An arginine at the start of a target helix dominated this site. It carried a positive charge, a second arginine lay close by in a loop, and two histidines and a patch of small, greasy residues completed the surface. A binder therefore had to meet charge at one end and oil at the other. The target was a beta-lactamase hydrolase-like protein from Rhodobacterales, possibly a single domain of it.

Target sequence: MDIRYITEDYAVSPQIQPADVSELAQQGFTLVICNRPDSEVSGDEASAAIAAACKDAGLDFVRIPVDHSGLTPEMLAAHRSAVETAEGKAFAYCRSGTRSTHIWALGQAGRMPASEIIASGARGGYDLSPLAPTIDALAKAAD

The binder was a 94-residue miniprotein that met the target with two helices, the second supplying most of the contacts.

Starting binder sequence: SEEEEKEYEKLKKQLEEIFKFFEKQFKELQEKMEELEKAEEDEEGGGDDDEKKEEIEEEEEELIDQFMTLSVEFLIELRLLKKRMKEVEKKIEQ

Predicted complex (target, then binder):
């Protein structure tokens, strides 16, 4: 499977299948975050199927779906807290990995430099440079 | 003071303007999402291939990214304005 590291402890990917979960456990992941709403998927790609696979493999599973309602402060905080409190590595997925990378990046505003956030995204193959003004503005607003 | 009370009322009106502006922007994005939903229905009815389905999905992803960005911009504007209102309010109470 395609595991795209953003940091040493946070990775993202496009949509996964239940069979992929055992590899995540073997790689030291302890948490899977679903950022994809169930309205976009069916069958084995539904969050319940992935959650069941996580339970069987001993991984924690949480849903923070991102859709056309956008992001709230609570979503940013919940996503960041989930990653920070995971005992091992945290893994997040959506359709392409973009939403999982963006919600992480925006949650880091004011906590690490924007240039470092962008470099982290680039490591995983995501161009976060268009978010730089938003990251800077969000960091200033948090003061 | 009288100047500070006028500034507070000005900031309250700006808060209303921020809500109206962002409500309009969200409505425009919602209308684009409705257009994609109609295009998706036409694709399903046409017996289409994987290329057209992938195009619609990418447009949906781009639109969701616009919803994400817009909602964060709204949050930023609200936080900045509420901070200024609190600062003025403290001066009035002194």
């Amino acid at each position: 499977m395609d595991i795209r590291y953003i940091t040493e402890d946070y990775a993202v990917s496009p949509q996964i299948q239940p069979a992929d979960v055992s590899e995540l456990a073997q790689q030291g992941f302890t948490l899977v975050i679903c950022n994809r709403p169930d309205s976009e998927v069916s069958g084995d790609e539904a969050s319940a199927a992935i959650a069941a696979a996580c339970k069987d493999a001993g991984l924690d599973f949480v849903r923070i779906p991102v859709d056309h309602s956008g992001l709230t402060p609570e979503m940013l905080a919940a996503h960041r807290s989930a990653v920070e409190t995971a005992e091992g590595k945290a893994f997040a997925y959506c359709r392409s990995g973009t939403r999982s990378t963006h919600i992480w990046a925006l949650g880091q505003a004011g906590r690490m430099p924007a240039s470092e956030i962008i470099a982290s995204g680039a490591r995983g193959g995501y161009d976060l440079s268009p978010l730089a003004p938003t990251i800077d503005a969000l960091a200033k607003a948090a003061d | 003071s009288e100047e500070e009370e006028k500034e507070y009322e000005k900031l309250k009106k700006q808060l209303e303007e921020i809500f109206k502006f962002f409500e309009k922007q969200f409505k425009e994005l919602q209308e684009k999402m409705e257009e994609l939903e109609k295009a998706e229905e036409d694709e399903e009815g046409g017996g289409d291939d994987d290329e057209k389905k992938e195009e619609i999905e990418e447009e949906e992803e781009e639109l969701i990214d616009q919803f994400m960005t817009l909602s964060v911009e709204f949050l930023i504007e609200l936080r900045l304005l509420k901070k200024r209102m609190k600062e003025v309010e403290k001066k009035i109470e002194q």

In the starting model, binder residues Glu57 and Glu61 formed salt bridges with target Arg95 and Arg99. Further along the same helix, binder Ile76, Arg79 and Leu80 lay against target Ala141. Each variant below was compared with the parent sequence, meaning the best design so far, and replaced it only if the prediction improved. All structures and effects here were computed, never measured, so whether any of these designs binds is unknown.

The first variant carried the mutation p.Leu75Ile in the second helix. Leu75 had rested against target Pro73. The predicted effect was positive, so isoleucine joined the parent sequence. Ile75 kept Pro73 and added target Thr72. The side chain stayed nonpolar and equal in size, so its changed shape probably suited this edge better.

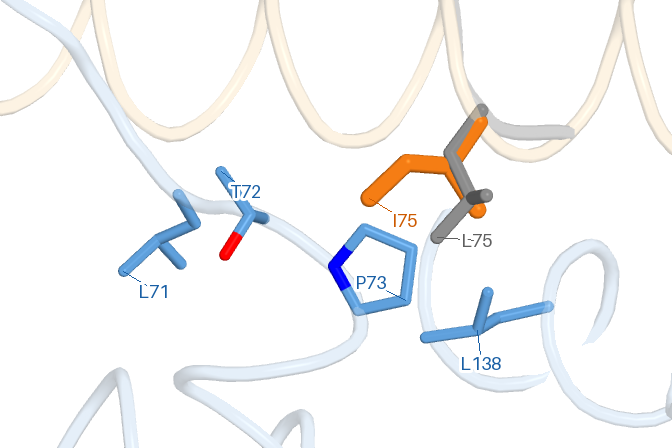
Close-up of p.Leu75Ile, with the old side chain in gray, the new one in orange and target residues Leu71, Thr72, Pro73 and Leu138 in blue. Only one of the repeated predictions is pictured each time, with dashes for its possible hydrogen bonds; the text follows the consensus of the predictions, so the two can differ.

Next came p.Glu55Lys, a reversal of charge in the second helix. Glu55 had made no lasting contact with the target. The predicted effect was neutral, and the parent sequence stood. Lys55 found no steady partner either, so the charge was probably too remote to matter.

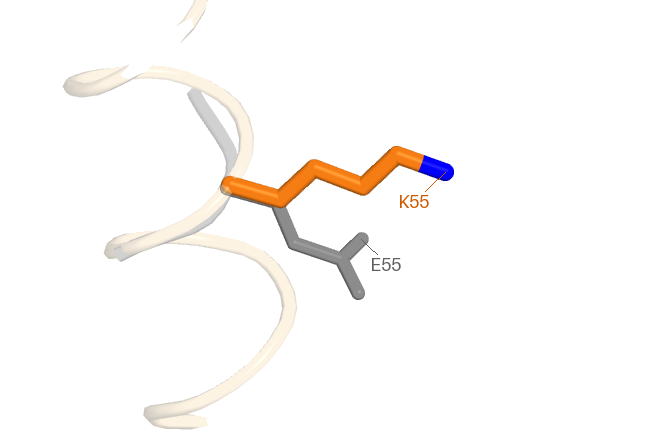
Close-up of p.Glu55Lys, where no target residue is close enough to be drawn.

The mutation p.Ile76Gln put a polar side chain where Ile76 had lain against target Ala137, Leu138 and Ala141. The predicted effect was strongly negative, and the mutation was dropped. The model gave no trustworthy placement for the variant, so its contacts could not be read. A likely reason is that glutamine's polar group was a poor match for this nonpolar patch.

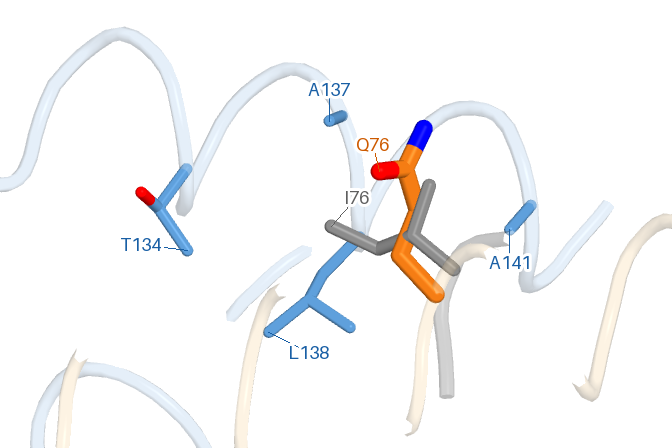
Close-up of p.Ile76Gln with target residues Thr134, Ala137, Leu138 and Ala141.

In p.Phe67Val, a large aromatic side chain gave way to a smaller, branched one. Phe67 had sat against target His68. The variant came out neutral by prediction, and phenylalanine stayed. Val67 still touched His68, which suggests that the aromatic ring was not essential there.

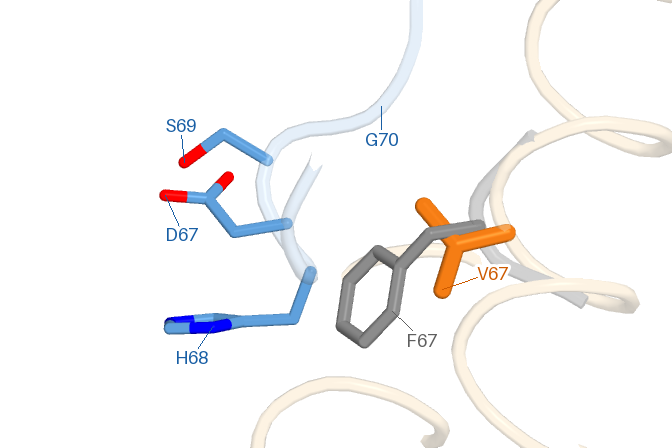
Close-up of p.Phe67Val with target residues Asp67, His68, Ser69 and Gly70.

Position 76 was then revisited with p.Ile76Val, a slightly smaller nonpolar residue. Ile76 still covered target Ala137, Leu138 and Ala141 in the parent sequence. The predicted effect was neutral, so isoleucine remained. Val76 kept all three contacts. Set beside the glutamine variant, this suggests that nonpolar character mattered more here than exact size.

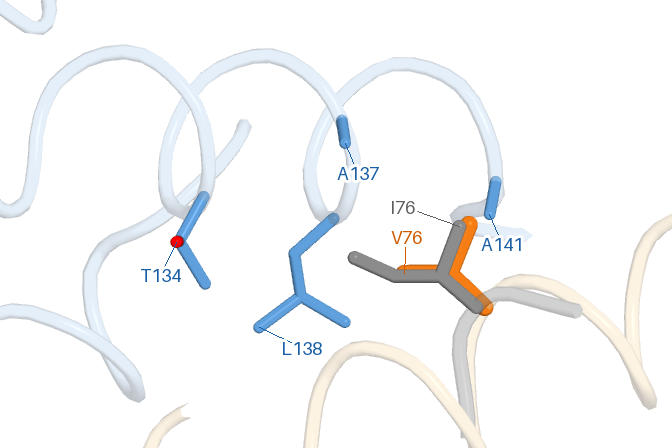
Close-up of p.Ile76Val with target residues Thr134, Ala137, Leu138 and Ala141.

The mutation p.Arg79Asn replaced a long, charged side chain with a short, neutral one. Arg79 had only grazed target Pro73, Leu138, Ala141 and Ala142. The predicted effect was negative, and arginine was retained. Asn79 sat against Ala141 alone. The shorter side chain may have covered less of the surface, though such light contacts made this a weak explanation.

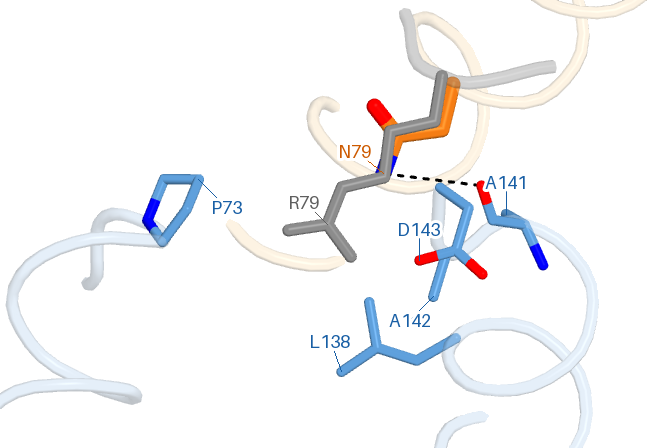
Close-up of p.Arg79Asn with target residues Pro73, Leu138, Ala141, Ala142 and Asp143.

With p.Phe67Ala, the side chain facing target His68 was cut back further than valine had cut it. Phe67 was still the parent residue, resting on that histidine. The predicted effect was positive, and alanine entered the parent sequence. Ala67 still touched His68, while binder Gln30, on the first helix, gained a hydrogen bond to the same histidine. That new bond may account for the gain, since the valine variant had shown no such addition and no improvement.

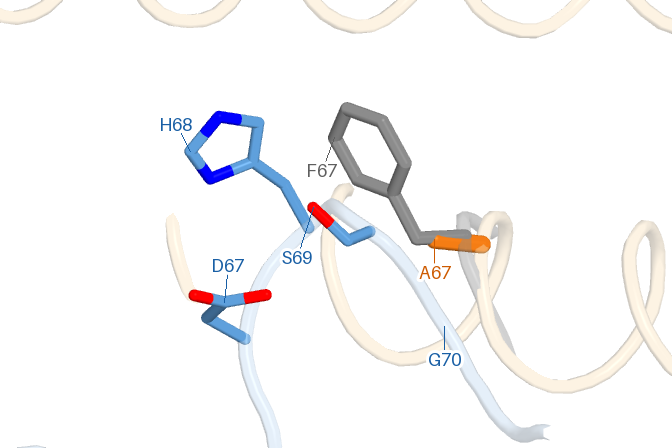
Close-up of p.Phe67Ala with target residues Asp67, His68, Ser69 and Gly70.

The mutation p.Glu73Gln removed a negative charge from the second helix at a position without a steady target contact. The prediction was neutral, and glutamate stayed. Gln73 made no steady contact either, in keeping with a residue that took little part in the interface.

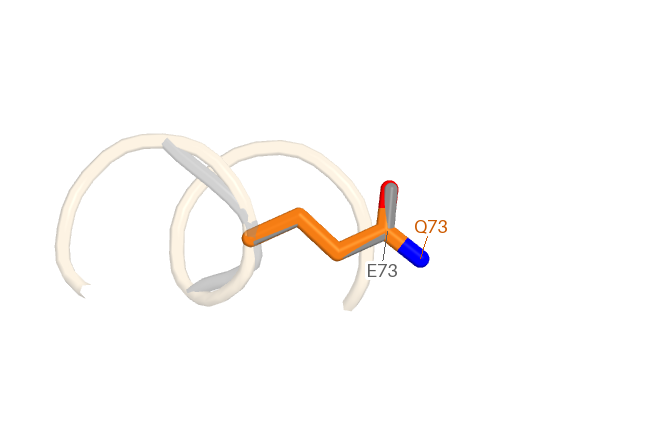
Close-up of p.Glu73Gln, where no target residue is close enough to be drawn.

In p.Glu61Asp, the negative charge was kept on a shorter side chain. Glu61 had formed a salt bridge with target Arg99. The predicted effect was neutral, so the parent sequence was unchanged. Asp61 formed salt bridges with both Arg95 and Arg99 and also lay against Arg95. Keeping the charge probably preserved the interaction, but the extra salt bridge brought no predicted benefit.

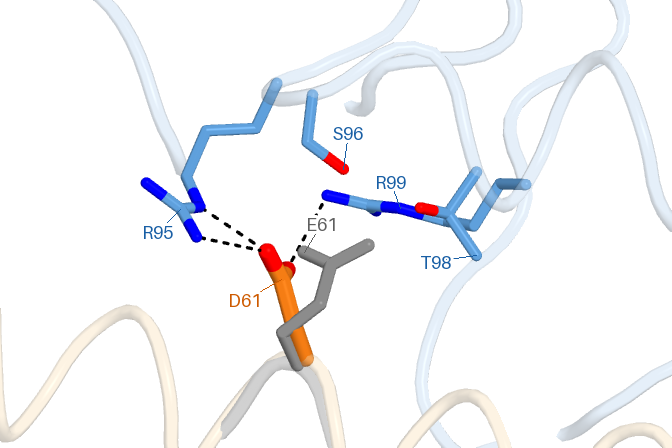
Close-up of p.Glu61Asp with target residues Arg95, Ser96, Thr98 and Arg99.

The first helix was changed by p.Met33Phe, which exchanged a flexible nonpolar side chain for an aromatic one. Met33 had rested on target His68. Again the predicted effect was neutral, and methionine remained. Phe33 touched the same histidine, so either nonpolar side chain seemed acceptable.

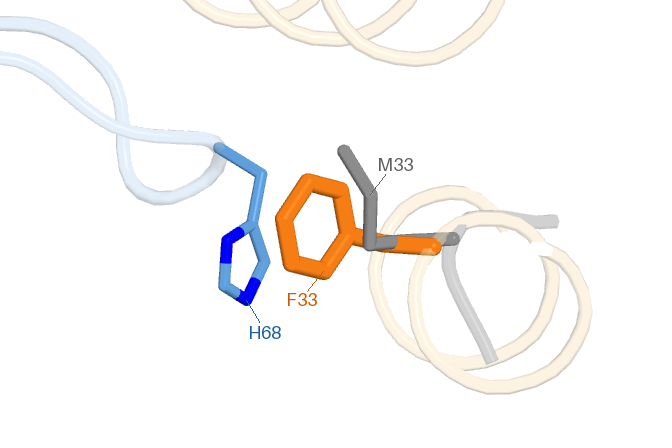
Close-up of p.Met33Phe with target residue His68.

The mutation p.Glu57Arg reversed the charge on a residue that had formed a salt bridge with target Arg95. Even so, the predicted effect was neutral, and glutamate was kept. Arg57 made only slight contact with Arg95. Two positive charges should repel, so the contacts alone did not explain why the prediction held steady.

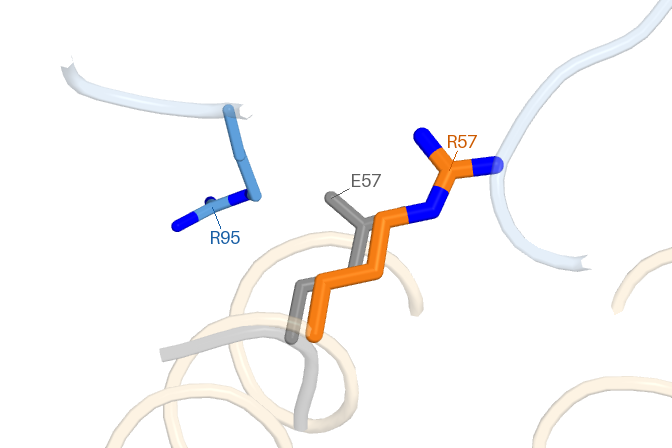
Close-up of p.Glu57Arg with target residue Arg95.

The mutation p.Arg79Asn was then repeated, now in a parent sequence carrying Ala67. Arg79 lay against target Ala141 in this background. This time the predicted effect was neutral, and arginine stayed. Asn79 kept the Ala141 contact, and the side chain of binder Lys83 gained a hydrogen bond to the backbone of target Lys140. That bond may have offset the loss of arginine, but the contacts did not settle why the two results differed.

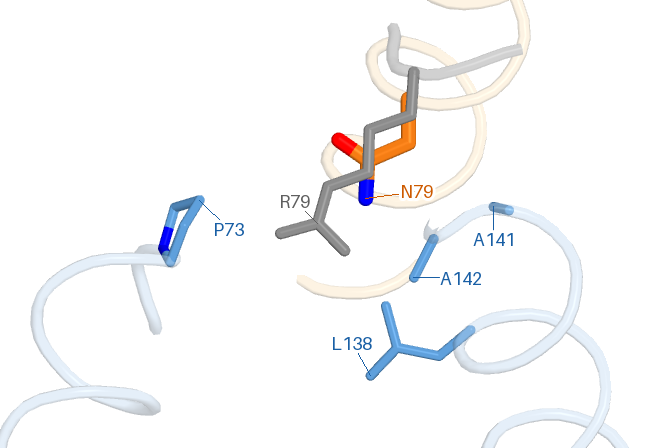
Close-up of p.Arg79Asn in the later parent sequence, with target residues Pro73, Leu138, Ala141 and Ala142.

Position 75 was tested again with p.Ile75Gln, which placed a polar side chain where Ile75 had touched target Thr72 and Pro73. The predicted effect was neutral, so isoleucine stayed. Gln75 kept Pro73, and its side chain formed a hydrogen bond to the backbone of target Leu71. Elsewhere, binder Lys83 gained a hydrogen bond to the backbone of target Asp143, while binder Val72 lost its contact with target Leu106. The new polar contacts may have balanced the lost nonpolar ones.

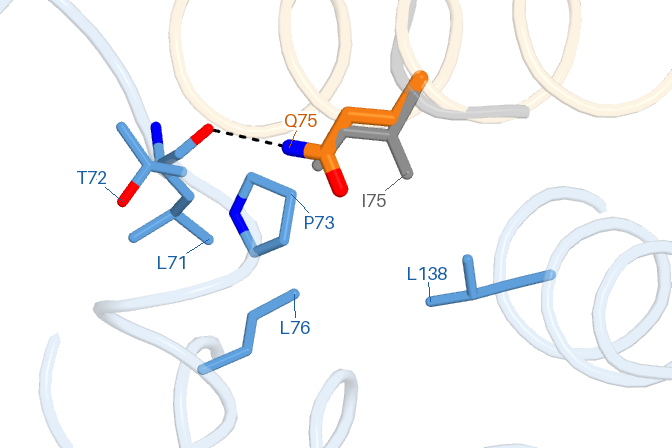
Close-up of p.Ile75Gln with target residues Leu71, Thr72, Pro73, Leu76 and Leu138.

At position 57, p.Glu57Tyr replaced the charged partner of target Arg95 with an uncharged aromatic residue. The predicted effect was neutral, and the parent sequence kept glutamate. Tyr57 lay against Arg95, and its backbone formed a hydrogen bond to that arginine. An aromatic ring can rest favorably against an arginine, which may have made up for the lost salt bridge.

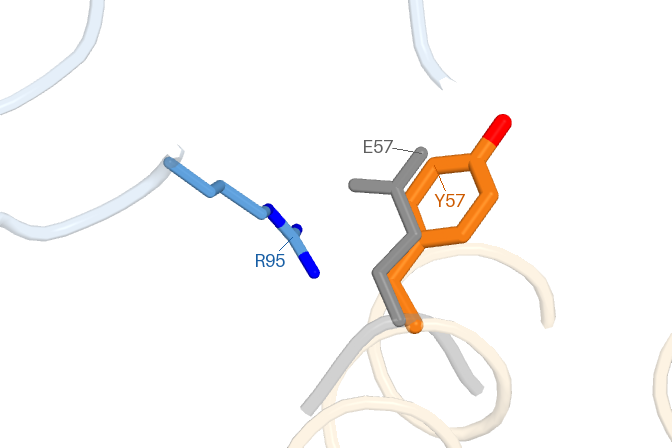
Close-up of p.Glu57Tyr with target residue Arg95.

The mutation p.Ile64Phe enlarged a nonpolar side chain in the middle of the site, where Ile64 had touched target Val66, Asp67 and Arg99. The predicted effect was strongly negative, and isoleucine was restored. Phe64 met Asp67, His68 and Arg99 but no longer Val66. Binder Phe26 gained contacts with target Ser69 and Gly70, yet three others disappeared: Gln30 with His68, Glu61 with Arg99, and Leu80 with Ala141. The larger ring probably did not fit without disturbing its surroundings.

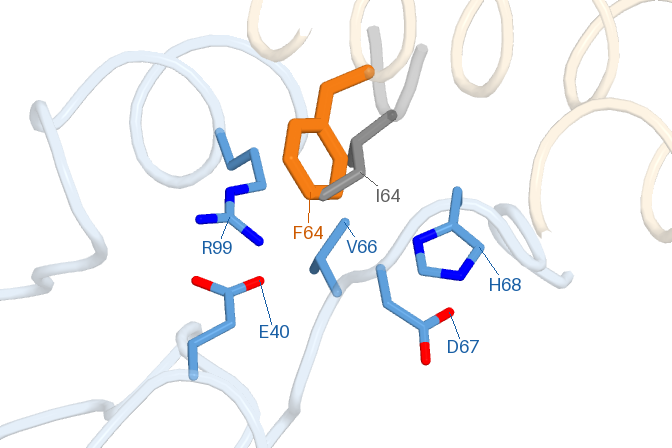
Close-up of p.Ile64Phe with target residues Glu40, Val66, Asp67, His68 and Arg99.

With p.Met68Glu, a nonpolar side chain became a negatively charged one. Met68 had been surrounded by target Val66, Leu71, Arg99 and His102. The predicted effect was strongly negative, so methionine stayed. No reliable placement emerged for this variant, and its contacts remained unknown. The charge was probably costly beside Val66 and Leu71, even with Arg99 nearby.

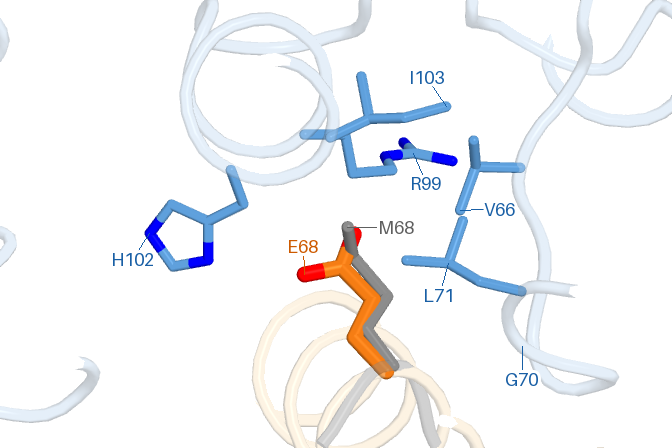
Close-up of p.Met68Glu, laid onto the pose of the parent sequence, with target residues Val66, Gly70, Leu71, Arg99, His102 and Ile103.

The mutation p.Glu58Gln removed a negative charge from a residue that had only brushed target Arg95. The predicted effect was neutral, and glutamate stayed. Gln58 touched Arg95 just as lightly, so the charge at this position probably contributed little.

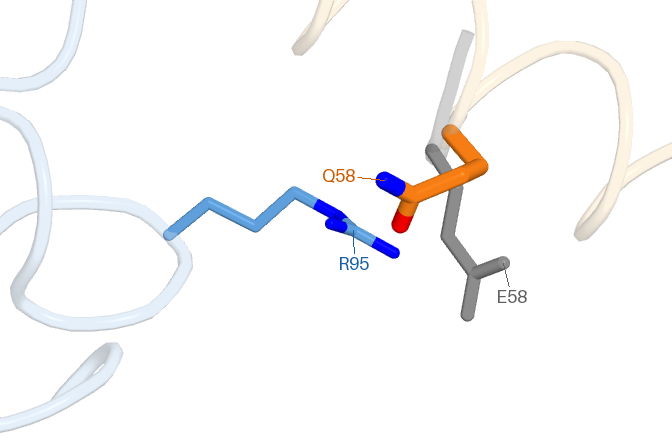
Close-up of p.Glu58Gln with target residue Arg95.

The best design overall was therefore the starting binder with two mutations, p.Leu75Ile and p.Phe67Ala. Against the start, their combined predicted effect was strongly positive.

Final binder sequence: SEEEEKEYEKLKKQLEEIFKFFEKQFKELQEKMEELEKAEEDEEGGGDDDEKKEEIEEEEEELIDQAMTLSVEFIIELRLLKKRMKEVEKKIEQ

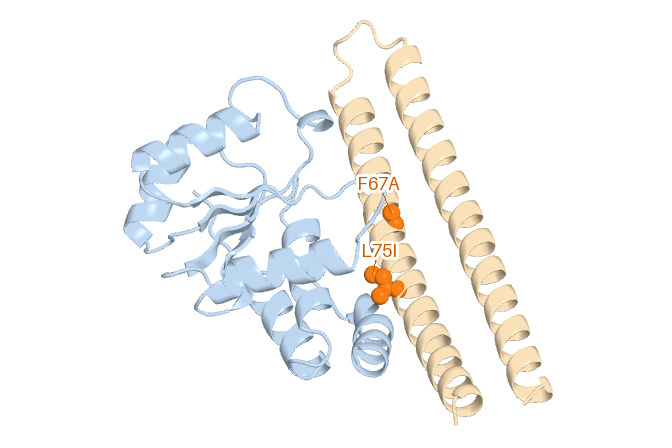
The whole final complex, with the target in pale blue, the binder in pale orange and the side chains that differ from the start as orange spheres.

Taken together, the predictions favored a binder whose second helix placed nonpolar side chains at its center and toward its far end. Position 76 needed a nonpolar residue against target Ala137 and Leu138: isoleucine and valine served equally, while glutamine was heavily penalized. Position 68 favored methionine over glutamate among Val66, Leu71, Arg99 and His102. Position 64 favored isoleucine over the bulkier phenylalanine. For positions 64 and 68, each lesson rested on a single substitution.

Around target His68, the predictions favored a small residue at position 67, with alanine ahead of both phenylalanine and valine, possibly because it left Gln30 free to form its hydrogen bond. Position 33 accepted methionine or phenylalanine. At position 75, isoleucine was preferred to leucine, yet glutamine was no worse than isoleucine, so a nonpolar side chain was not strictly required.

Toward the arginines, acidic residues were a sensible choice but not always a necessary one. Position 61 tolerated either acid facing Arg99, and no uncharged residue was tried there. Position 57 tolerated glutamate, arginine or tyrosine, perhaps because Glu54 also formed a salt bridge with Arg95 in the final model. Arginine at position 79 was the safer choice, since asparagine was negative in one background and neutral in the other. Changes at positions 55, 58 and 73, which had little or no contact with the target, brought no predicted gain. The main things to avoid were polar or charged groups in the nonpolar contacts at 76 and 68, and added bulk at 64.